How does a small helical protein grip a surface that mixes positive charges, an aromatic ring and exposed loop backbone? This site on an Actinomycetes transposase IS701-like DDE domain-containing protein poses that problem. All structures and binding effects here are predicted by computation, not measured.

Target: MSQKSDRQQAREAVAAYHEAELAELVAHVAEAIDRFRSDELKVFGVDEVLFQYSRAAKELWKFCNVGNVQVTAGQLHGAPPIDWWERGTPRRTRRPVEEVPTSELE

Starting minibinder: HLSERERRRRILRDLRRLRYILRRLRRNPKRLSVDDVVRLFREGKRIYNRYEGEGGPRAREVKRLFDDILDVIWDKFVRSPDEYQEFQRRLQSD

Structure prediction before any mutation:
């Protein structure tokens, strides 16, 4: 089996993964819009979801494009699955550290 | 097989090249074609791949510079669905 065939298979696998995971992110947006329409979520709540979608989509795109495609394709089968929605969580504002001697927040 | 001195020279050259790529992408985005951006991306990726399995502060700097390059490409050149689809198509064709 030639190296070109393996690399092409990896490109196709990563492209399919990218599309499927992006669709899952879009589903989060669709749910937020539905909840907004039913008065379960206010407009700033939708805005937060849109922000999280944008950051998550960026992180997903970077993952799909940063490295060797065959290495990336091998990582798609790793456990646990990557939660791309969580990767879009905004970095929280750090509390004043001088007054709180606890370990770093997650 | 490279000597320690040759390895050090190579990584310093690679860091300079990544910084040049990043500067090109940041300074004159309107003068860069999709082909230019793809070519710069592919060069940066080849450099990144040389250090993908390596640790140490220089390897981390290489990886961080390429992460910055990805950020700039996303933020400045993949702003519309048409540009995004064209960029992805070009990347998948190599």
């Amino acid at each position: 089996m030639s190296q070109k065939s393996d690399r092409q298979q990896a490109r196709e696998a990563v492209a399919a993964y990218h599309e499927a995971e992006l669709a899952e992110l879009v589903a989060h947006v669709a749910e937020a819009i539905d909840r907004f329409r039913s008065d379960e979520l206010k407009v700033f709540g939708v805005d937060e979801v849109l922000f999280q979608y944008s950051r998550a989509a960026k992180e997903l795109w970077k993952f799909c494009n940063v490295g060797n495609v065959q290495v990336t394709a091998g990582q798609l089968h790793g456990a646990p699955p990557i939660d791309w929605w969580e990767r879009g969580t905004p970095r929280r504002t750090r509390r004043p550290v001088e007054e709180v001697p606890t370990s770093e927040l997650e | 097989h490279l000597s320690e001195r040759e390895r050090r020279r190579r990584i310093l050259r690679d860091l300079r090249r990544l910084r040049y790529i990043l500067r090109r992408l940041r300074r004159n985005p309107k003068r860069l074609s999709v082909d230019d951006v793809v070519r710069l991306f592919r060069e940066g990726k080849r450099i990144y791949n040389r250090y993908e399995g390596e640790g140490g502060p220089r390897a981390r700097e290489v990886k961080r510079l390429f992460d910055d390059i990805l950020d700039v490409i996303w933020d400045k050149f993949v702003r519309s669905p048409d540009e995004y689809q064209e960029f992805q198509r070009r990347l998948q064709s190599d």

Residues belong to the binder unless marked as the target's. Initially, helix 2 meets target N65 through N68, helix 3 covers target K58, W61 and K62, and helix 4 also reaches target W61. Each candidate modifies the best design so far and is compared with it.

Problem: What does Y48→K + F66→A + D71→E do?

Solution: Predicted affinity is far lower. Y48 and F66 originally rest against target V66, so losing both rings may strip away nonpolar support. No reliable placement emerges to check this.

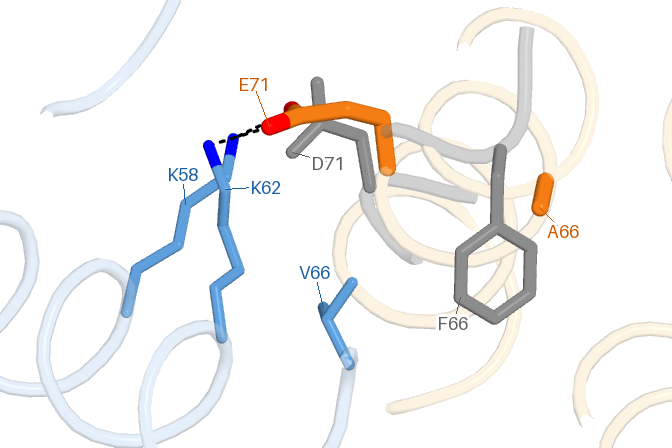
D71→E and F66→A beside target K58, K62 and V66, with old side chains gray, new ones orange and target residues blue. These views use one predicted model apiece and draw its polar contacts as dashes; the description keeps to bonds found in a majority of the models.

Problem: How does G55→S + D71→S fare?

Solution: It is a better predicted binder, and both substitutions are kept. On helix 3, S71 trades salt bridges with target K58 and K62 for a hydrogen bond to the latter. Loop position 55 makes no lasting contact either way, so the contacts leave the gain unexplained.

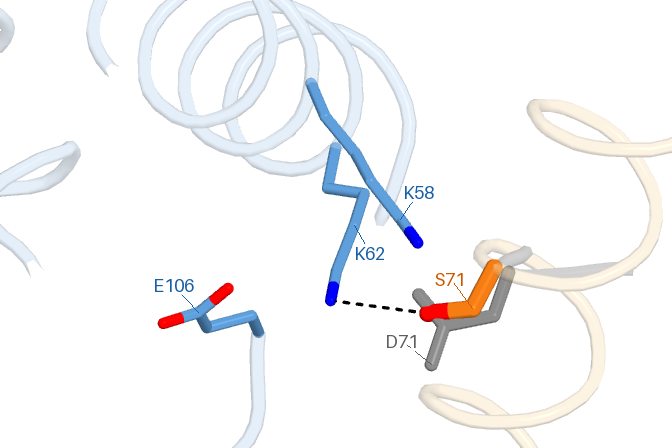
D71→S with target K58 and K62.

Problem: What about R24→T + Y48→R + N49→I + W74→Y?

Solution: This candidate is predicted to bind more tightly and becomes the best design so far. I49 replaces a backbone hydrogen bond with packing against target G67 and N68, which may suit that loop. Y74 still covers target K58 and W61, though no longer target A57. R48 only grazes target V66, and position 24 lies outside the interface. No single substitution can be credited.

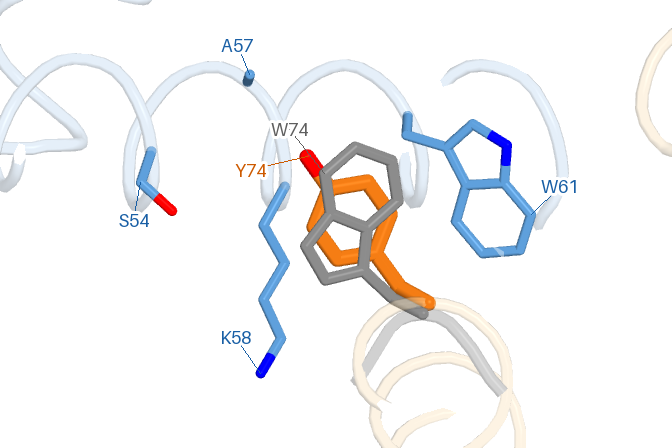
W74→Y with target A57, K58 and W61.

Problem: What follows from D67→E + L70→I + Y84→W + L91→M?

Solution: Predicted binding is much weaker. E67 retains the salt bridge to target K62, while I70, W84 and M91 all lie against target W61. However, K45 loses target G67 and F41 loses target N65. Extra packing around the tryptophan may come at helix 2's expense.

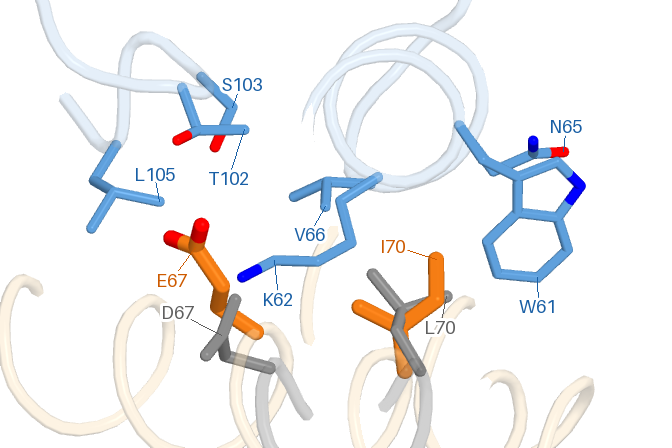
L70→I and D67→E with target W61, K62, N65 and V66.

Problem: How does K45→N + E54→Y compare?

Solution: It is a far poorer predicted binder. K45 hydrogen-bonds to the backbone of target N65 and G67, which the shorter asparagine probably cannot reach. The binder shifts and I49 loses its packing. Loop position 54 has no stable contact before or after.

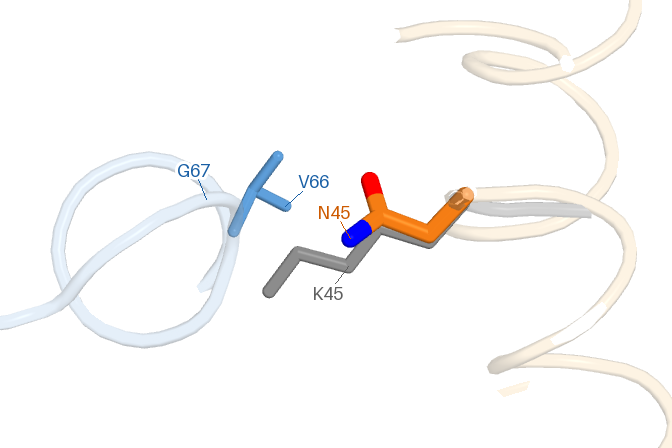
K45→N overlaid near target V66 and G67.

Problem: What happens with D67→E + S71→I + S93→N + D94→L?

Solution: Predicted affinity drops sharply. E67 preserves its salt bridge, but isoleucine's side chain cannot reproduce S71's hydrogen bond to target K62. K45 also loses its bond to target G67, and terminal L94 merely brushes target R7. The missing hydrogen bonds may contribute.

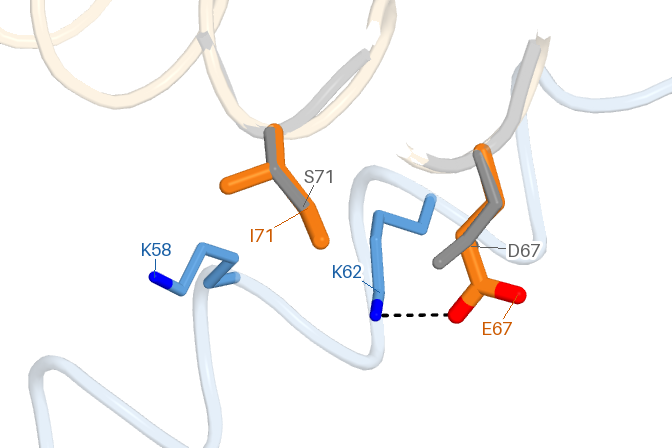
S71→I and D67→E overlaid near target K58 and K62.

Problem: What does R48→Y + E54→Y + L91→I bring?

Solution: It is predicted to strengthen binding, and all three substitutions carry forward. Restored Y48 lies against target V66 and G67, plausibly a good surface for a flat ring, and I91 meets target N65. The binder shifts, bringing E52 against target V71 and F87 against target W61. Y54 makes no lasting contact, and individual contributions remain unresolved.

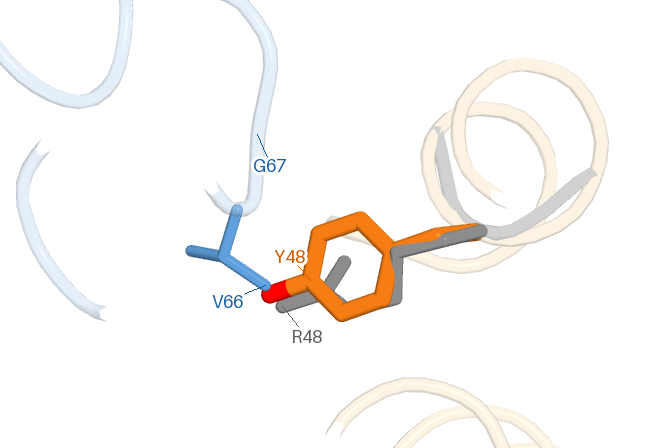
R48→Y overlaid near target V66 and G67.

Problem: Does R7→L + R60→N + Q92→E alter binding?

Solution: Predicted affinity is about the same, so the candidate is set aside. Positions 7 and 60 have no stable target partner. E92 gains a backbone hydrogen bond to target R11, while V78 loses contact with target W61.

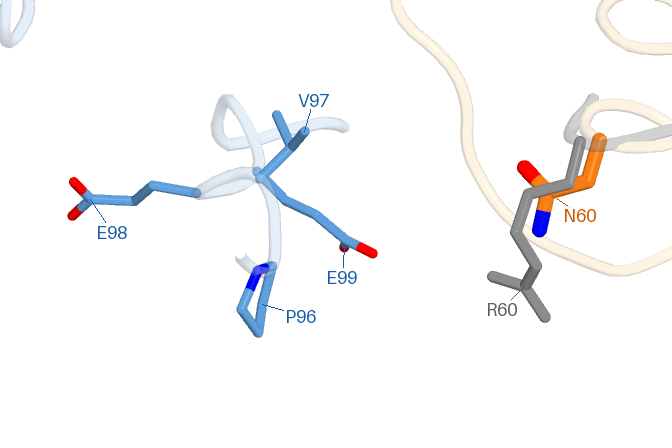
R60→N with target P96 through E99.

Problem: What comes of Y48→F + Y54→L + Y74→K + R79→M?

Solution: It is predicted to bind far more weakly. With no dependable placement, the new contacts are unknown. Lysine at 74 removes a ring from target K58 and W61 and may repel the former, but the other substitutions could also matter.

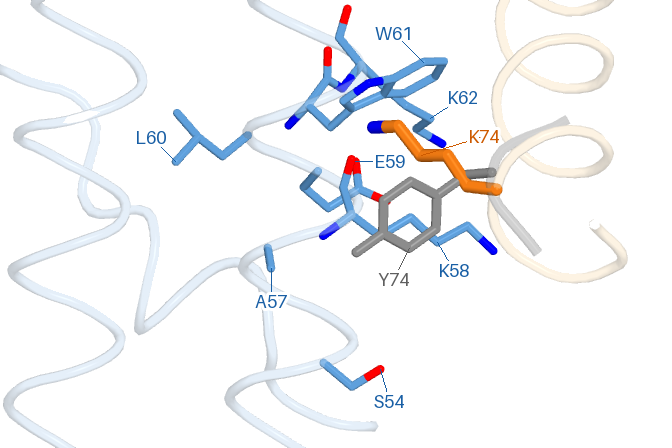
Y74→K overlaid on the earlier pose, near target K58, W61 and K62.

Problem: How does I11→M + K63→L + F87→Q perform?

Solution: Predicted affinity is lower. F87 on helix 4 rests against target W61, whereas polar Q87 finds no partner and the binder sits differently. Positions 11 and 63 lack lasting contacts, making lost aromatic packing a plausible cause.

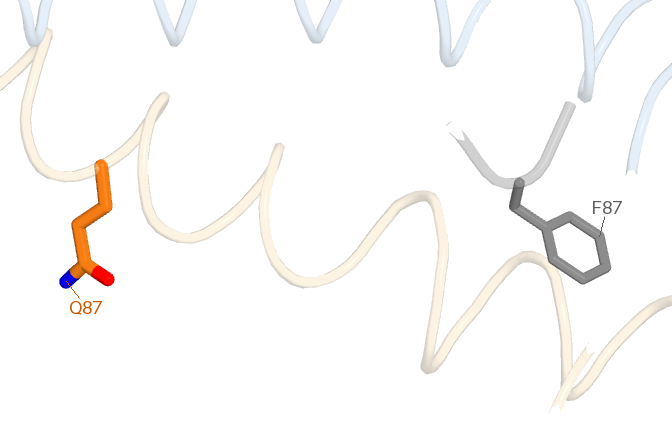
F87→Q overlaid, with no target residue close enough to draw.

Problem: And R58→P + K63→Q + R64→Q?

Solution: This is a poorer predicted binder. None of these helix 3 positions holds the target, yet the binder shifts and V78 leaves target W61. Proline may disturb the helix, or removing three positive charges may act indirectly.

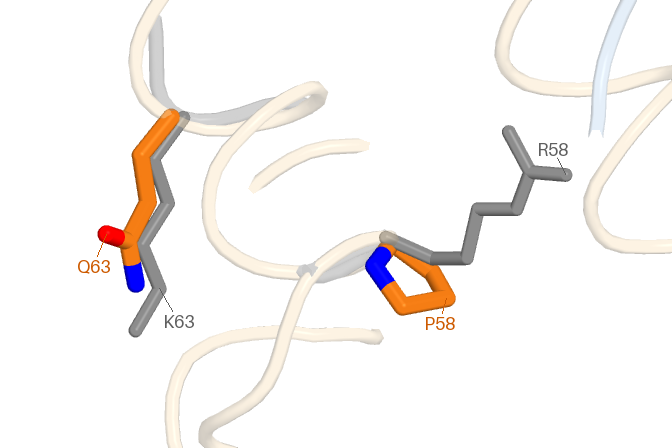
R58→P and K63→Q overlaid, with no target residue in drawing range.

Problem: What is the effect of E52→Q + D94→N?

Solution: The pair is predicted to weaken binding greatly. Q52 keeps the hydrogen bond to target N68's backbone but loses target V71. N94 loses a backbone bond to target R7 and only skims target R11. Both substitutions remove negative charge, which may matter against this basic site.

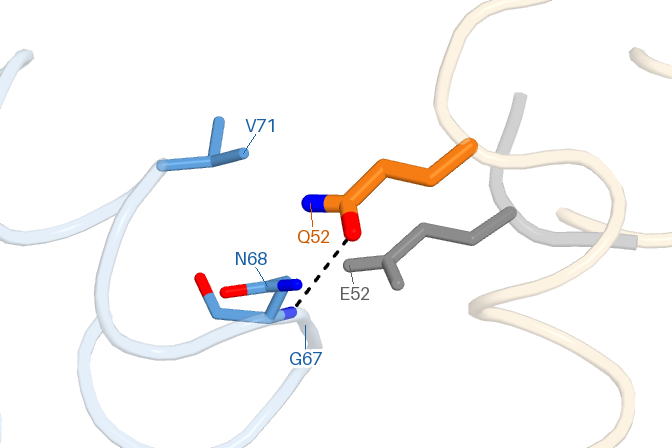
E52→Q with target G67, N68 and V71.

Problem: Where does E4→D + R58→Q + R60→Q + L70→M lead?

Solution: Predicted binding is essentially unchanged, and the best design so far stays. M70 retains leucine's contacts with target W61, K62 and V66 and adds target N65, suggesting that either nonpolar side chain fits. The other positions lie off the interface.

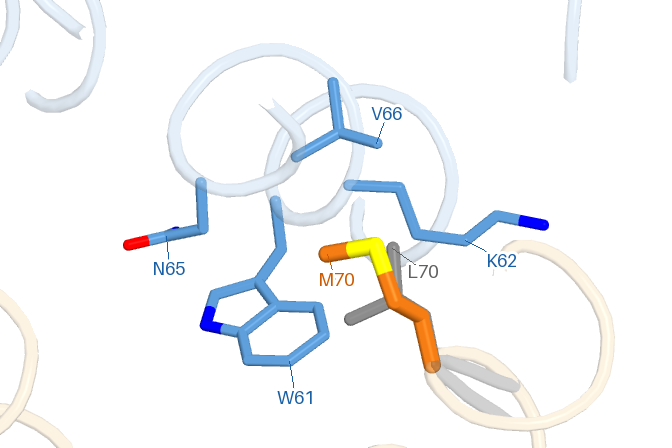
L70→M overlaid near target W61, K62, N65 and V66.

Problem: What does E52→R + Y54→E + D75→L do?

Solution: Predicted affinity falls steeply. No trustworthy placement is found. Leucine cannot maintain D75's salt bridge with target K58, and arginine reverses the charge of a residue that meets target N68 and V71. Either could contribute.

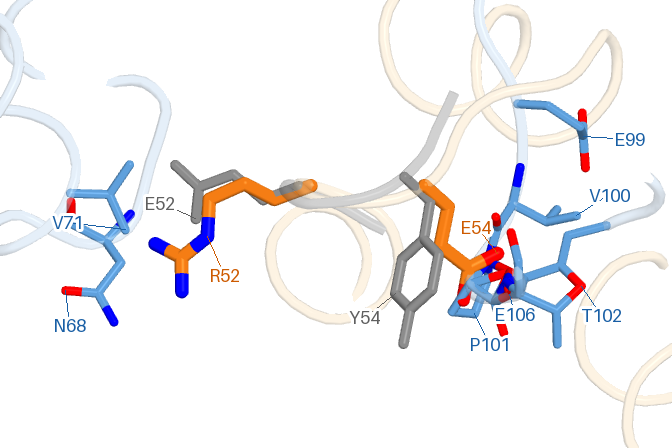
E52→R and Y54→E overlaid on the earlier pose, near target N68 and V71.

Problem: How does Y51→H + S55→T + R64→E + Q92→N fare?

Solution: It is predicted to bind more weakly. N92 gains a backbone hydrogen bond to target R11, and Q88 bonds to target N65. However, I49 and E52 lose their hold on the target loop, which may outweigh those additions.

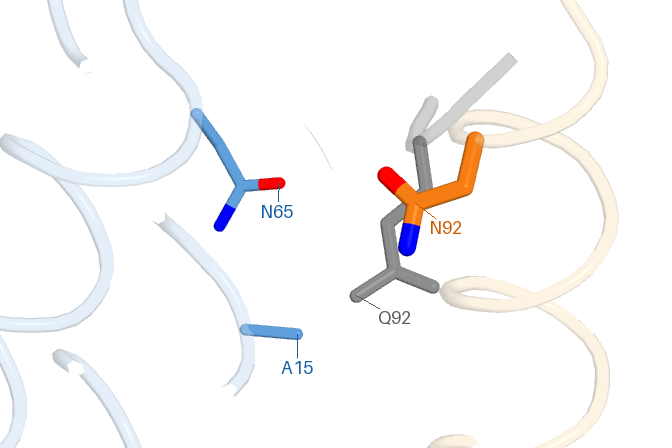
Q92→N with target A15 and N65.

Problem: What about F41→Y + R60→Q + S93→H?

Solution: Predicted affinity stays roughly level, and nothing is kept. Y41 gains a hydrogen bond to target N65's backbone as K45 loses its own. H93 makes a backbone bond to target R11, while I91 leaves target N65. Gains and losses may cancel.

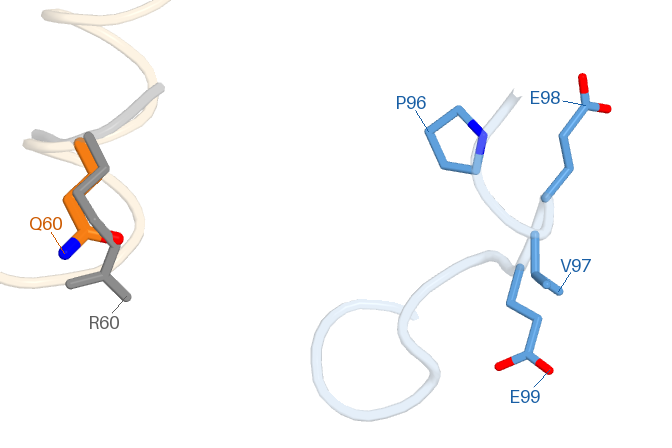
R60→Q with target P96 through E99.

Problem: What happens with Y48→M + I49→A + E61→R + I91→M?

Solution: The result is a much poorer predicted binder. M48 and A49 no longer engage the target loop, and K45 and E52 lose hydrogen bonds nearby. New contacts from M91 to target W61 and Y84 to target H18 apparently cannot compensate.

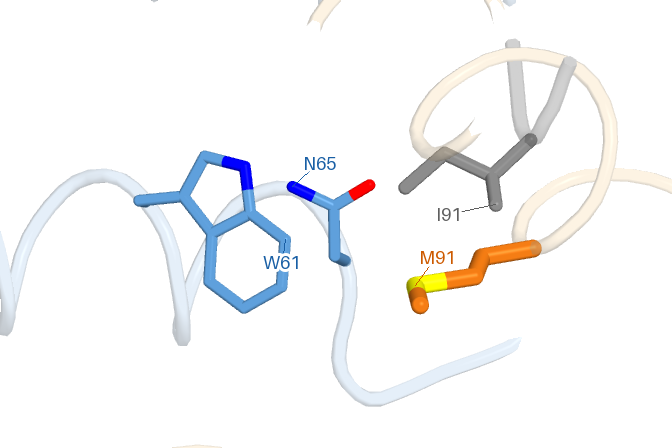
I91→M with target W61 and N65.

Problem: How does R7→Y + I49→V + K63→Y + R64→E compare?

Solution: Predicted binding is weaker. The smaller V49 reaches target G67 but not target N68, while E52 loses its contacts and V78 leaves target W61. Isoleucine's extra carbon may help seat the binder, although the three substitutions outside the interface could act indirectly.

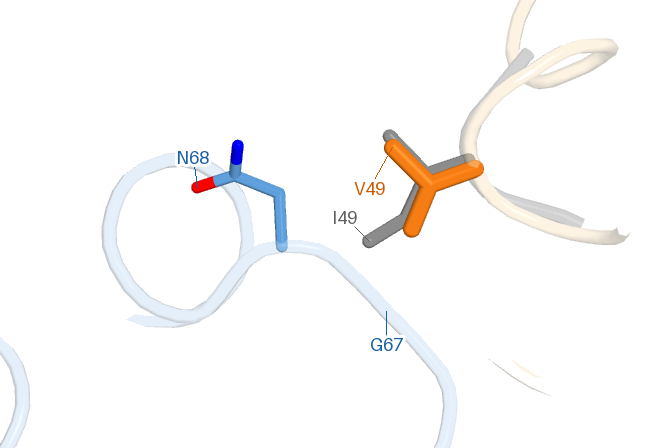
I49→V with target G67 and N68.

The best design overall comes from R48→Y + E54→Y + L91→I. Relative to the start, it carries R24→T + N49→I + E54→Y + G55→S + D71→S + W74→Y + L91→I and is predicted to bind far more tightly, with a confidently modelled interface.

Final design: HLSERERRRRILRDLRRLRYILRTLRRNPKRLSVDDVVRLFREGKRIYIRYEGYSGPRAREVKRLFDDILSVIYDKFVRSPDEYQEFQRRIQSD

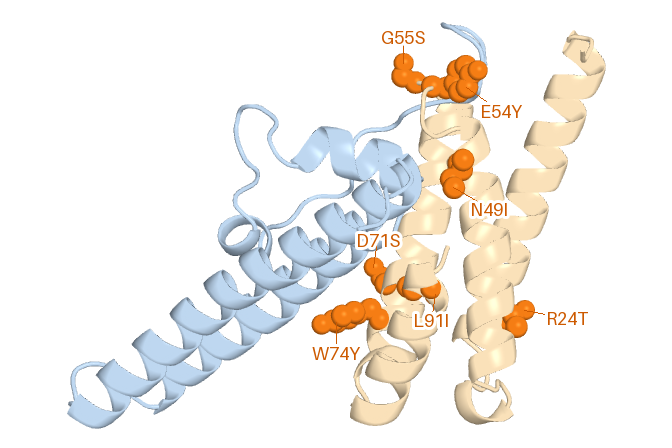
The final complex, with the target pale blue, the binder pale orange and side chains that differ from the start as orange spheres.

Along target N65 through V71, the predictions favor substantial packing side chains, Y48, I49 and F66, alongside K45 and E52, which are long enough to hydrogen-bond to the target's backbone. Around target W61, they favor aromatic Y74 and F87, nonpolar V78, leucine or methionine at 70 and a hydrogen bond from Q88, with I91 against target N65. Target K58 and K62 pair with acidic D75 and D67, while small, polar serine suits position 71.

Because the substitutions come in groups, these preferences are inferences. The predictions argue against shortening K45 or I49, stripping the packing rings, or removing negative charge at 52, 75 or 94. They also disfavor adding contacts elsewhere at the cost of the grip on the target loop.